The target is a two-component system response regulator from unclassified Candidatus Altiarchaeales, possibly a single domain of the protein.

Target sequence: MVKILVIDDSLFERKAVLDILQNNGYRDVIEASEGNEGILKCGVENPDIVLLDLRMPGTDGLYVLDRIMEINPETKIIITSIIRDKKTIDDCIKRGACKYISKPISEKKLISAINDLLEGNI

Starting minibinder: GPSAASRARIRRLERLIRRMHRRLSKLVEKAFKLIIRIRRNGPSPKDERELRKLERRIYKRARALRRAQERLRRLQQ

A model of the two together, with the target as the first chain:
């Protein structure tokens, strides 16, 4: 049904997010452990929603965001990050991200963001 | 605290990981351009075969990179 891609280099973070998604009925979830793998999976799997970690070793998260938007501008992107500064948040939104969630990712915030995107309330 | 030899091993692994990232990035750049071409021009059997070949290479490299990153985490504990 809804296909979600989680791009995050942290196994712990990915498992926490997968648990949240499963508990809320999202069963079509795919993972990438770094940005380049994430870009490929966007191109071949066409996810509806992408959770993108902004800070991953070796890959610029903003570069990944740009590539995903170039592949399919209809992709709904939720940025996840420890970064809280307004300039960075505004830049992500300007580049096409729909939502920005600061880490640690709470179930309430994540599910609320997904519901907003599925209802078209961006 | 960690010895000079241990820190040197960590730095060597960090350098290897950076090289693996660069190599993986170059393969994905190729795949990205091909994906964009397929989306603009429609699929062709040749392009799709090439994309599958790139995909297999990328996943192999991504697995190797994950193993290297795991080893680095263990050395830093």
């Amino acid at each position: 049904m809804v296909k979600i891609l989680v791009i995050d280099d942290s196994l712990f973070e990915r498992k926490a997010v997968l648990d949240i998604l499963q508990n809320n009925g999202y069963r079509d979830v795919i993972e990438a452990s770094e940005g380049n793998e994430g870009i490929l999976k966007c191109g071949v799997e066409n996810p509806d929603i992408v959770l993108l970690d902004l800070r991953m070793p070796g890959t610029d998260g903003l570069y990944v965001l740009d590539r995903i938007m170039e592949i399919n501008p209809e992709t709904k992107i939720i940025i996840t990050s420890i970064i809280r500064d307004k300039k960075t948040i505004d830049d992500c939104i300007k580049r096409g991200a729909c939502k920005y969630i600061s880490k640690p990712i709470s179930e309430k915030k994540l599910i609320s963001a997904i519901n907003d995107l599925l209802e078209g309330n961006i | 605290g960690p010895s000079a030899a241990s820190r040197a091993r960590i730095r060597r692994l960090e350098r290897l990981i950076r090289r693996m990232h660069r190599r993986l990035s170059k393969l994905v750049e190729k795949a990205f351009k091909l994906i964009i071409r397929i989306r603009r021009n429609g699929p062709s059997p040749k392009d799709e075969r090439e994309l599958r070949k790139l995909e297999r290479r990328i996943y192999k490299r991504a697995r190797a990179l994950r193993r290297a990153q795991e080893r680095l985490r263990r050395l830093q504990q």

Every structure and outcome here is a computer prediction, with nothing measured in the lab.

## Step 1: F32A and I35S

On the binder's first helix, Phe32 rests against the target's Arg67, Glu70 and Ile71, and Ile35 against its Gly43 and Ile71. Does the F32A and I35S pair gain affinity?

Result: No, predicted affinity falls.

The variant cannot be placed reliably on the target. Shrinking both side chains probably removes too much nonpolar surface around the target's Ile71, though their effects can't be separated. The starting sequence remains the working design.

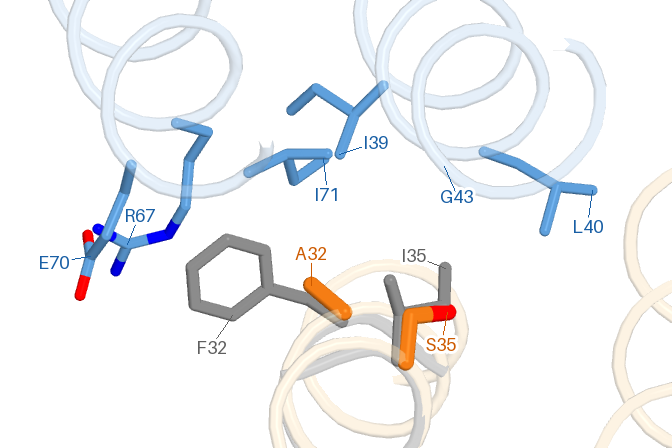
F32A and I35S laid onto the earlier pose, with old side chains gray, new ones orange, and target residues, including Arg67, Glu70 and Ile71, blue. Throughout, dashed lines are the polar contacts of just the one model drawn; the description keeps to bonds found in a majority of the models.

## Step 2: E55F

Glu55, on the binder's second helix, lies against the target's Leu40 and Val44. What's the binding verdict on E55F?

Result: Unfavorable, with weaker binding predicted.

No dependable complex emerges. Phenylalanine suits these hydrophobic neighbors chemically, but its rigid ring may not fit the space. Glu55 stays.

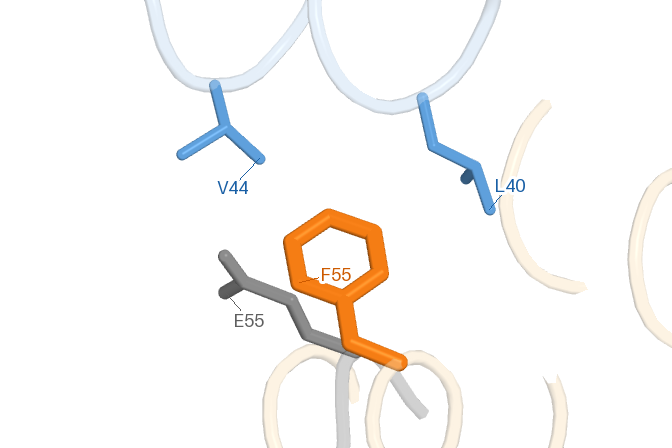
E55F beside the target's Leu40 and Val44.

## Step 3: I35V

The binder's Ile35, which meets the target's Gly43 and Ile71, now changes alone. Compared with the working design, does I35V improve binding?

Result: No, predicted binding declines.

The binding position becomes uncertain, although valine is only one carbon smaller. Isoleucine's extra reach may be needed to fill the space over the target's Gly43, which has no side chain. Ile35 is retained.

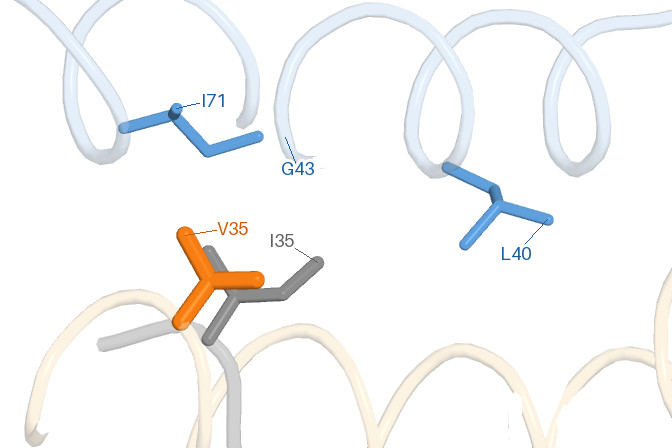
I35V with the target's Leu40, Gly43 and Ile71.

## Step 4: L51W

Leu51, on the binder's second helix, touches the target's Val44. How does L51W stack up against the working design?

Result: Behind it in predicted binding.

There is no trustworthy pose to inspect. Tryptophan is probably too bulky for a spot that leucine occupies, so the substitution is dropped.

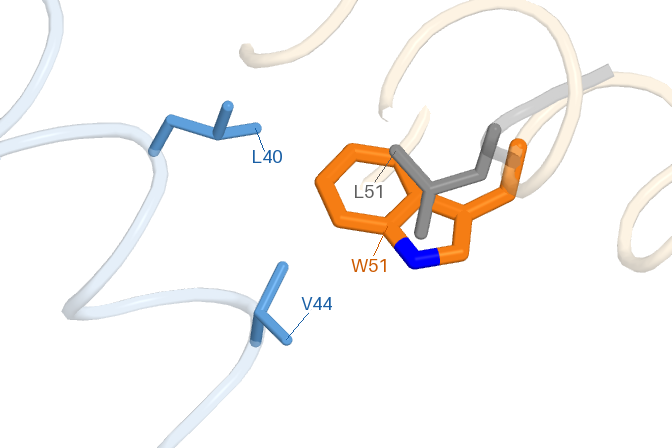
L51W near the target's Leu40 and Val44.

## Step 5: A4P and A5G

Ala4 and Ala5, at the start of the binder's first helix, make no lasting contact with the target. Do A4P and A5G together gain affinity?

Result: No, predicted affinity is about the same.

Neither new residue engages the target, and the binder's Leu51 loses touch with the target's Val44. Proline and glycine tend to disrupt helices, but that probably matters little so far from the interface. Neither is kept.

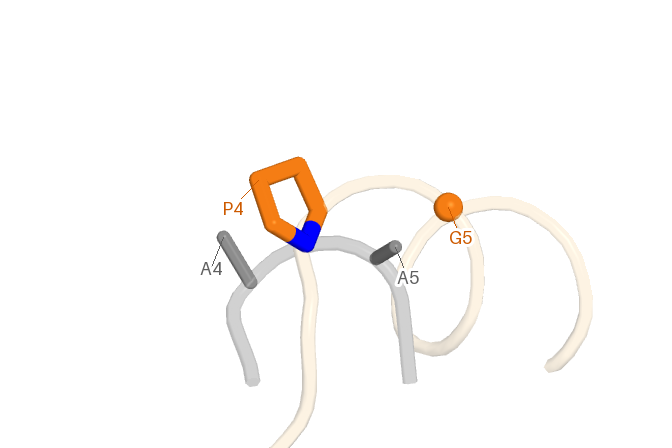
A4P and A5G, with no target residue close enough to draw.

## Step 6: L24R

Leu24, on the binder's first helix, sits against the target's Glu34 and Asn36. What's the binding verdict on L24R?

Result: Unfavorable, as binding is expected to weaken.

The prediction settles on no clear arrangement. Arginine could in principle pair with the target's Glu34, but a compact nonpolar side chain seems to fit better here. Leu24 stays.

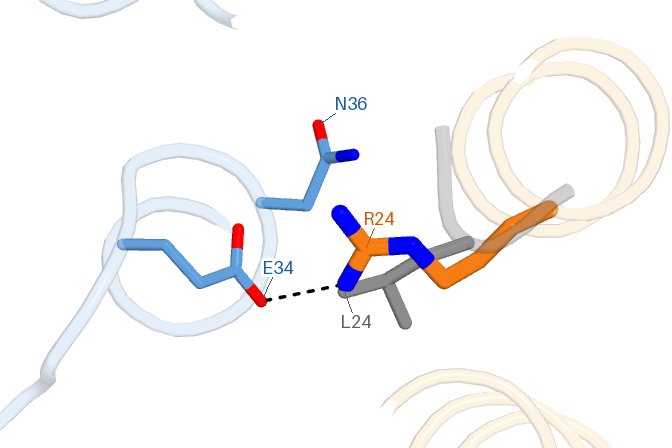
L24R beside the target's Glu34 and Asn36.

## Step 7: R66Y

Arg66, on the binder's second helix, lies against the target's Ser33, hydrogen-bonds to it, and forms a salt bridge with the target's Glu37. Does R66Y bind better than the working design?

Result: No, predicted binding is on a par.

Tyr66 still touches Ser33 but makes neither polar bond. The binder's Ile36 and Leu51 also part from the target's Ile71 and Val44, respectively. Arginine's bonds may add little net benefit, as is common where water competes for them. R66Y is not adopted.

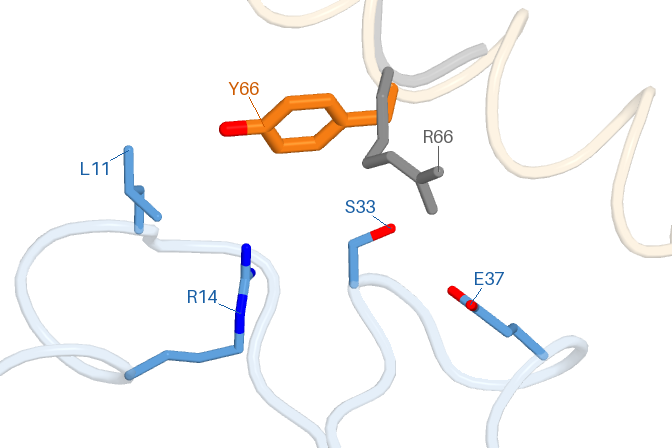
R66Y with the target's Leu11, Arg14, Ser33 and Glu37.

## Step 8: S25G

Ser25, on the binder's first helix, only grazes the target's Asn36. How does S25G compare with the working design?

Result: Ahead of it in predicted binding.

Gly25 has the same faint contact, so the contacts don't explain the gain. Removing the side chain may let the helix settle more comfortably. S25G joins the working design.

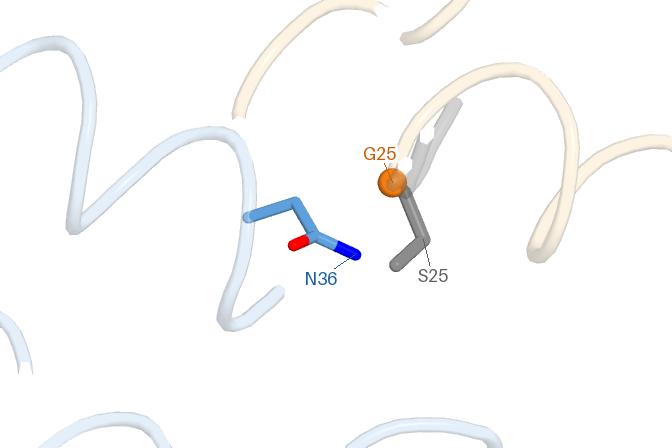
S25G next to the target's Asn36.

## Step 9: A62V

Ala62, on the binder's second helix, touches the target's Glu37. Is A62V a gain-of-affinity substitution?

Result: Yes, predicted affinity improves greatly.

Val62 meets the same residue. Its two extra methyl groups probably fill space along the glutamate's carbon stem, a reminder that charged residues also offer nonpolar surface. A62V is carried forward alongside S25G.

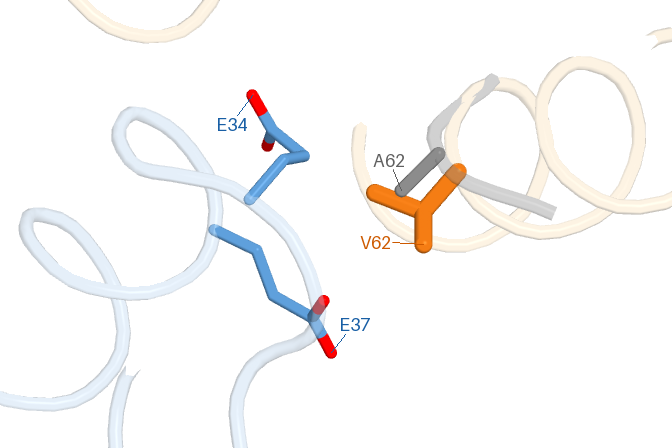
A62V with the target's Glu34 and Glu37.

## Step 10: F32Y

The binder's Phe32 lies across the target's Arg67, Glu70 and Ile71. What's the binding verdict on F32Y?

Result: Strongly unfavorable, with much weaker binding predicted.

Tyr32 keeps those contacts and adds a hydrogen bond to Glu70, while the binder's Leu51 loses the target's Val44. Accommodating the hydroxyl may shift the binder or cost more in lost hydration than the bond repays. Phe32 stays.

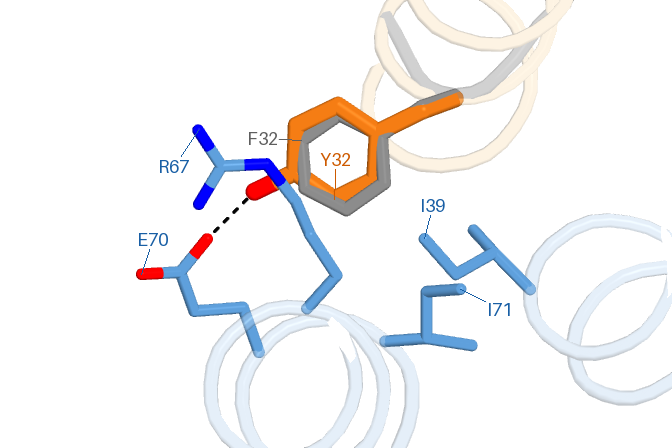
F32Y among the target's Ile39, Arg67, Glu70 and Ile71.

## Step 11: E29V and F32D

Glu29, on the binder's first helix, hydrogen-bonds to the target's Tyr63 and forms a salt bridge with its Arg67. The binder's Phe32 covers the target's Arg67, Glu70 and Ile71. Do E29V and F32D improve on the working design?

Result: No, predicted binding declines sharply.

The variant finds no convincing place on the target. Aspartate removes the ring and would put negative charge near the target's Glu70, a plausible cause, but E29V may contribute too. Both are discarded.

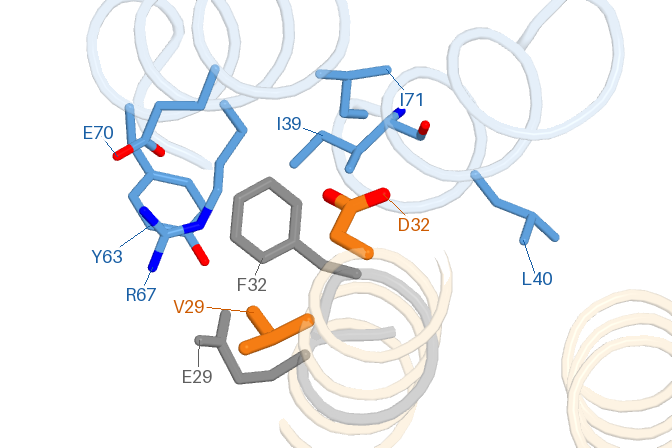
F32D and E29V laid onto the earlier pose, with target residues including Tyr63, Arg67, Glu70 and Ile71.

## Step 12: I36K

In the working design, Ile36 on the binder's first helix contacts the target's Ile71. How does I36K stack up?

Result: Far behind in predicted binding.

Lys36 still reaches Ile71 and forms a salt bridge with the target's Glu70. The binder's His21 gains contact and a hydrogen bond with the target's Glu34, and its Phe32 reaches the target's Ile39, but its Leu51 leaves the target's Val44. Despite the added bonds, a charge beside hydrophobic Ile71 seems a poor trade. Ile36 remains.

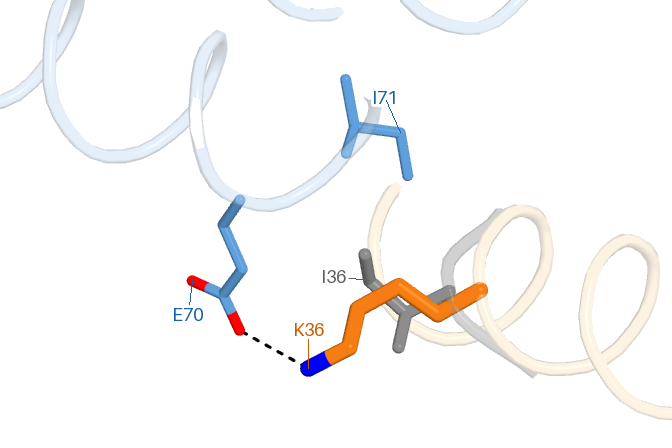
I36K beside the target's Glu70 and Ile71.

## Step 13: E55Y

The binder's Glu55 still rests on the target's Leu40 and Val44. Is E55Y a gain-of-affinity substitution?

Result: No, predicted affinity drops steeply.

As with phenylalanine, no reliable pose is found, which strengthens the suspicion that an aromatic ring crowds this spot. E55Y is set aside.

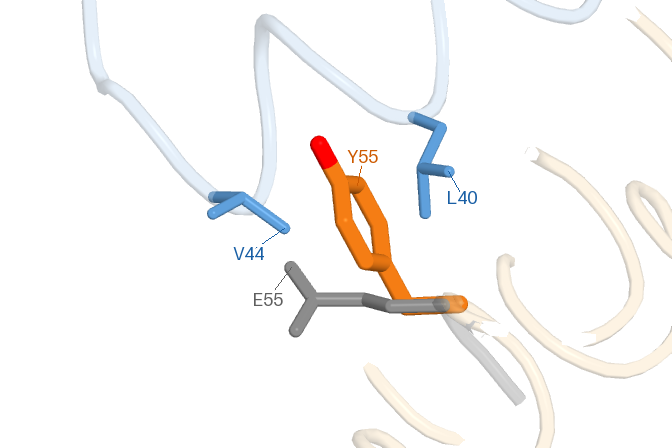
E55Y near the target's Leu40 and Val44.

## Step 14: E29A and Q69K

The binder's Glu29 bonds with the target's Tyr63 and Arg67, while Gln69, on the binder's second helix, has no steady partner on the target. What's the binding verdict on E29A with Q69K?

Result: Favorable, with stronger binding predicted.

Ala29 makes no persistent contact, Lys69 brushes the target's Glu34 and Pro57, and the binder's His21 now rests against Glu34 too. Alanine may steady the helix, and lysine may suit the acidic surface, but neither can be credited alone. Both enter the working design.

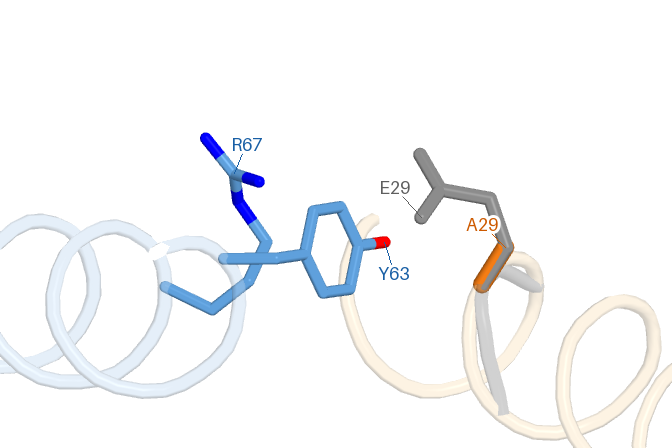
E29A with the target's Tyr63 and Arg67.

## Step 15: E55A

The binder's Glu55 again starts out against the target's Leu40 and Val44. Compared with the working design, does E55A improve binding?

Result: No, predicted binding is comparable.

Ala55 keeps the Leu40 contact and loses Val44. Since alanine is tolerated and both aromatic rings fare poorly, avoiding bulk seems to matter more here than charge. The working design keeps Glu55.

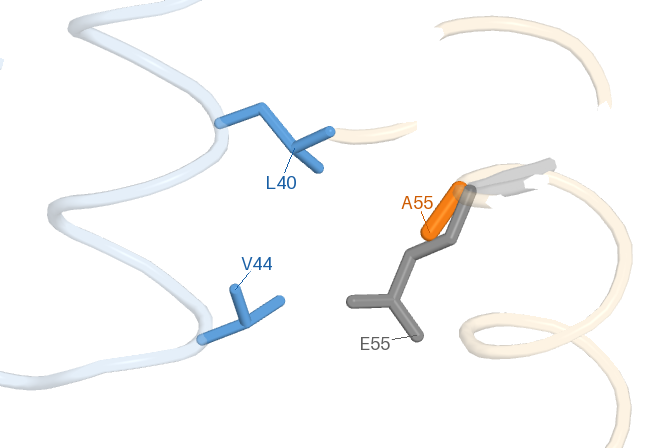
E55A beside the target's Leu40 and Val44.

## Step 16: H21W

His21, on the binder's first helix, lies against the target's Glu34 and Gly58. How does H21W measure up to the working design?

Result: Far behind it in predicted binding.

Trp21 keeps Gly58 but trades Glu34 for the target's Pro57, and the binder's Glu55 loses the target's Leu40. The larger ring may nudge the whole binder out of position against these loops. His21 stays.

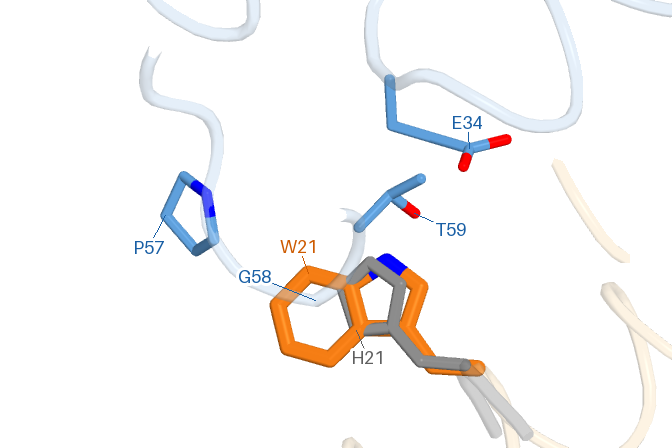
H21W with the target's Glu34, Pro57, Gly58 and Thr59.

## Step 17: V28L

Val28, on the binder's first helix, nestles against the target's Asn36 and Ile39. Is V28L a gain-of-affinity substitution?

Result: No, predicted affinity is much lower.

The modelled complex becomes unreliable. Leucine is also hydrophobic, but it is longer and branches farther out, so it probably overfills the site. Val28 is retained.

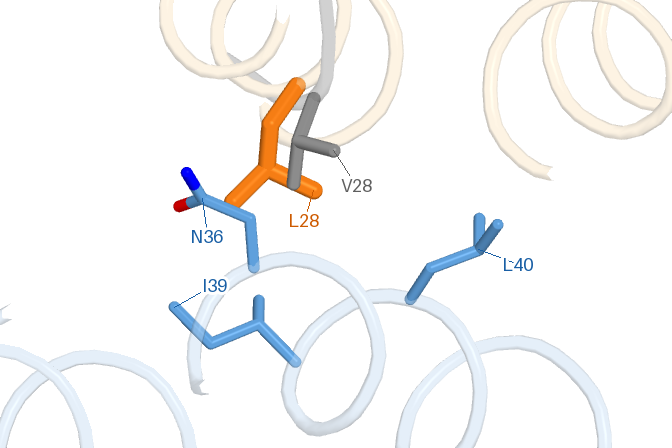
V28L among the target's Asn36, Ile39 and Leu40.

## Step 18: R39K

Arg39, on the binder's first helix, initially hydrogen-bonded to the target's Asn46 and Gly43 backbone, but in the working design it simply leans on the target's Ile71. What's the binding verdict on R39K?

Result: Indifferent, with no real change predicted.

Lys39 also leans on Ile71 and adds a hydrogen bond to its backbone. Either long, positively charged side chain appears to serve. Arg39 stays.

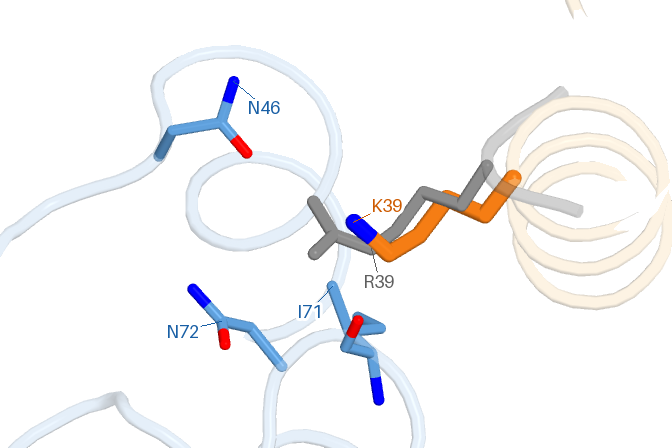
R39K near the target's Asn46, Ile71 and Asn72.

## Step 19: I36L

The binder's Ile36 touches the target's Ile71. Does I36L bind better than the working design?

Result: No, predicted binding is about level.

Leu36 preserves the contact. Together with the lysine result, this suggests that nonpolar character matters more here than exact shape. I36L is not carried forward.

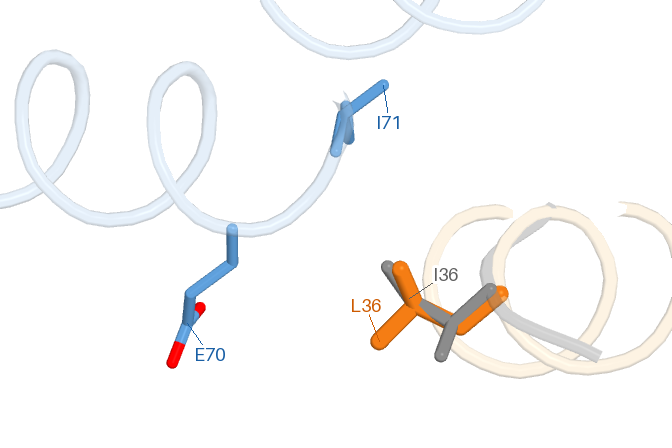
I36L beside the target's Glu70 and Ile71.

## What this target wants

The best design is the one reached in step 14. It carries S25G, E29A, A62V and Q69K, has a confidently modelled interface, and is predicted to bind far better than the start.

Final sequence: GPSAASRARIRRLERLIRRMHRRLGKLVAKAFKLIIRIRRNGPSPKDERELRKLERRIYKRVRALRRAKERLRRLQQ

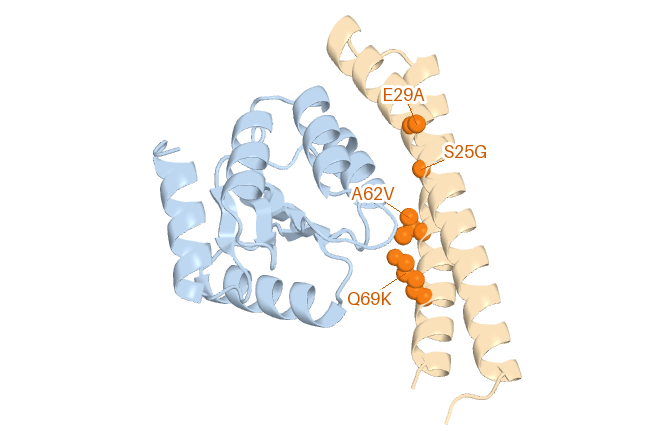
The final complex, with the target pale blue, the binder pale orange, and side chains that differ from the start as orange spheres.

The predictions favor closely fitted, mostly nonpolar side chains. On the binder's first helix, that means Leu24 against the target's Glu34 and Asn36, Val28 against its Asn36 and Ile39, and Phe32, Ile35 and isoleucine or leucine at 36 around its Ile71. Histidine is preferred to tryptophan at binder position 21 and glycine to serine at 25, while 39 accepts arginine or lysine.

On the second helix, the binder's Leu51, Glu55, Ile58 and Tyr59 cover the target's Leu40, Lys41 and Val44, though 58 and 59 were never varied and alanine also serves at 55. Valine at binder position 62, against the target's Glu37, gives the standout predicted gain. Ala29 and Lys69 are favored as a pair, and tyrosine can stand in for Arg66.

The predictions argue against large rings at binder positions 21, 51 and 55, leucine at 28, valine at 35, a hydroxyl on the ring at 32, and positive charge at 24 or 36. On this surface, a snug fit appears to count for more than an extra hydrogen bond or salt bridge.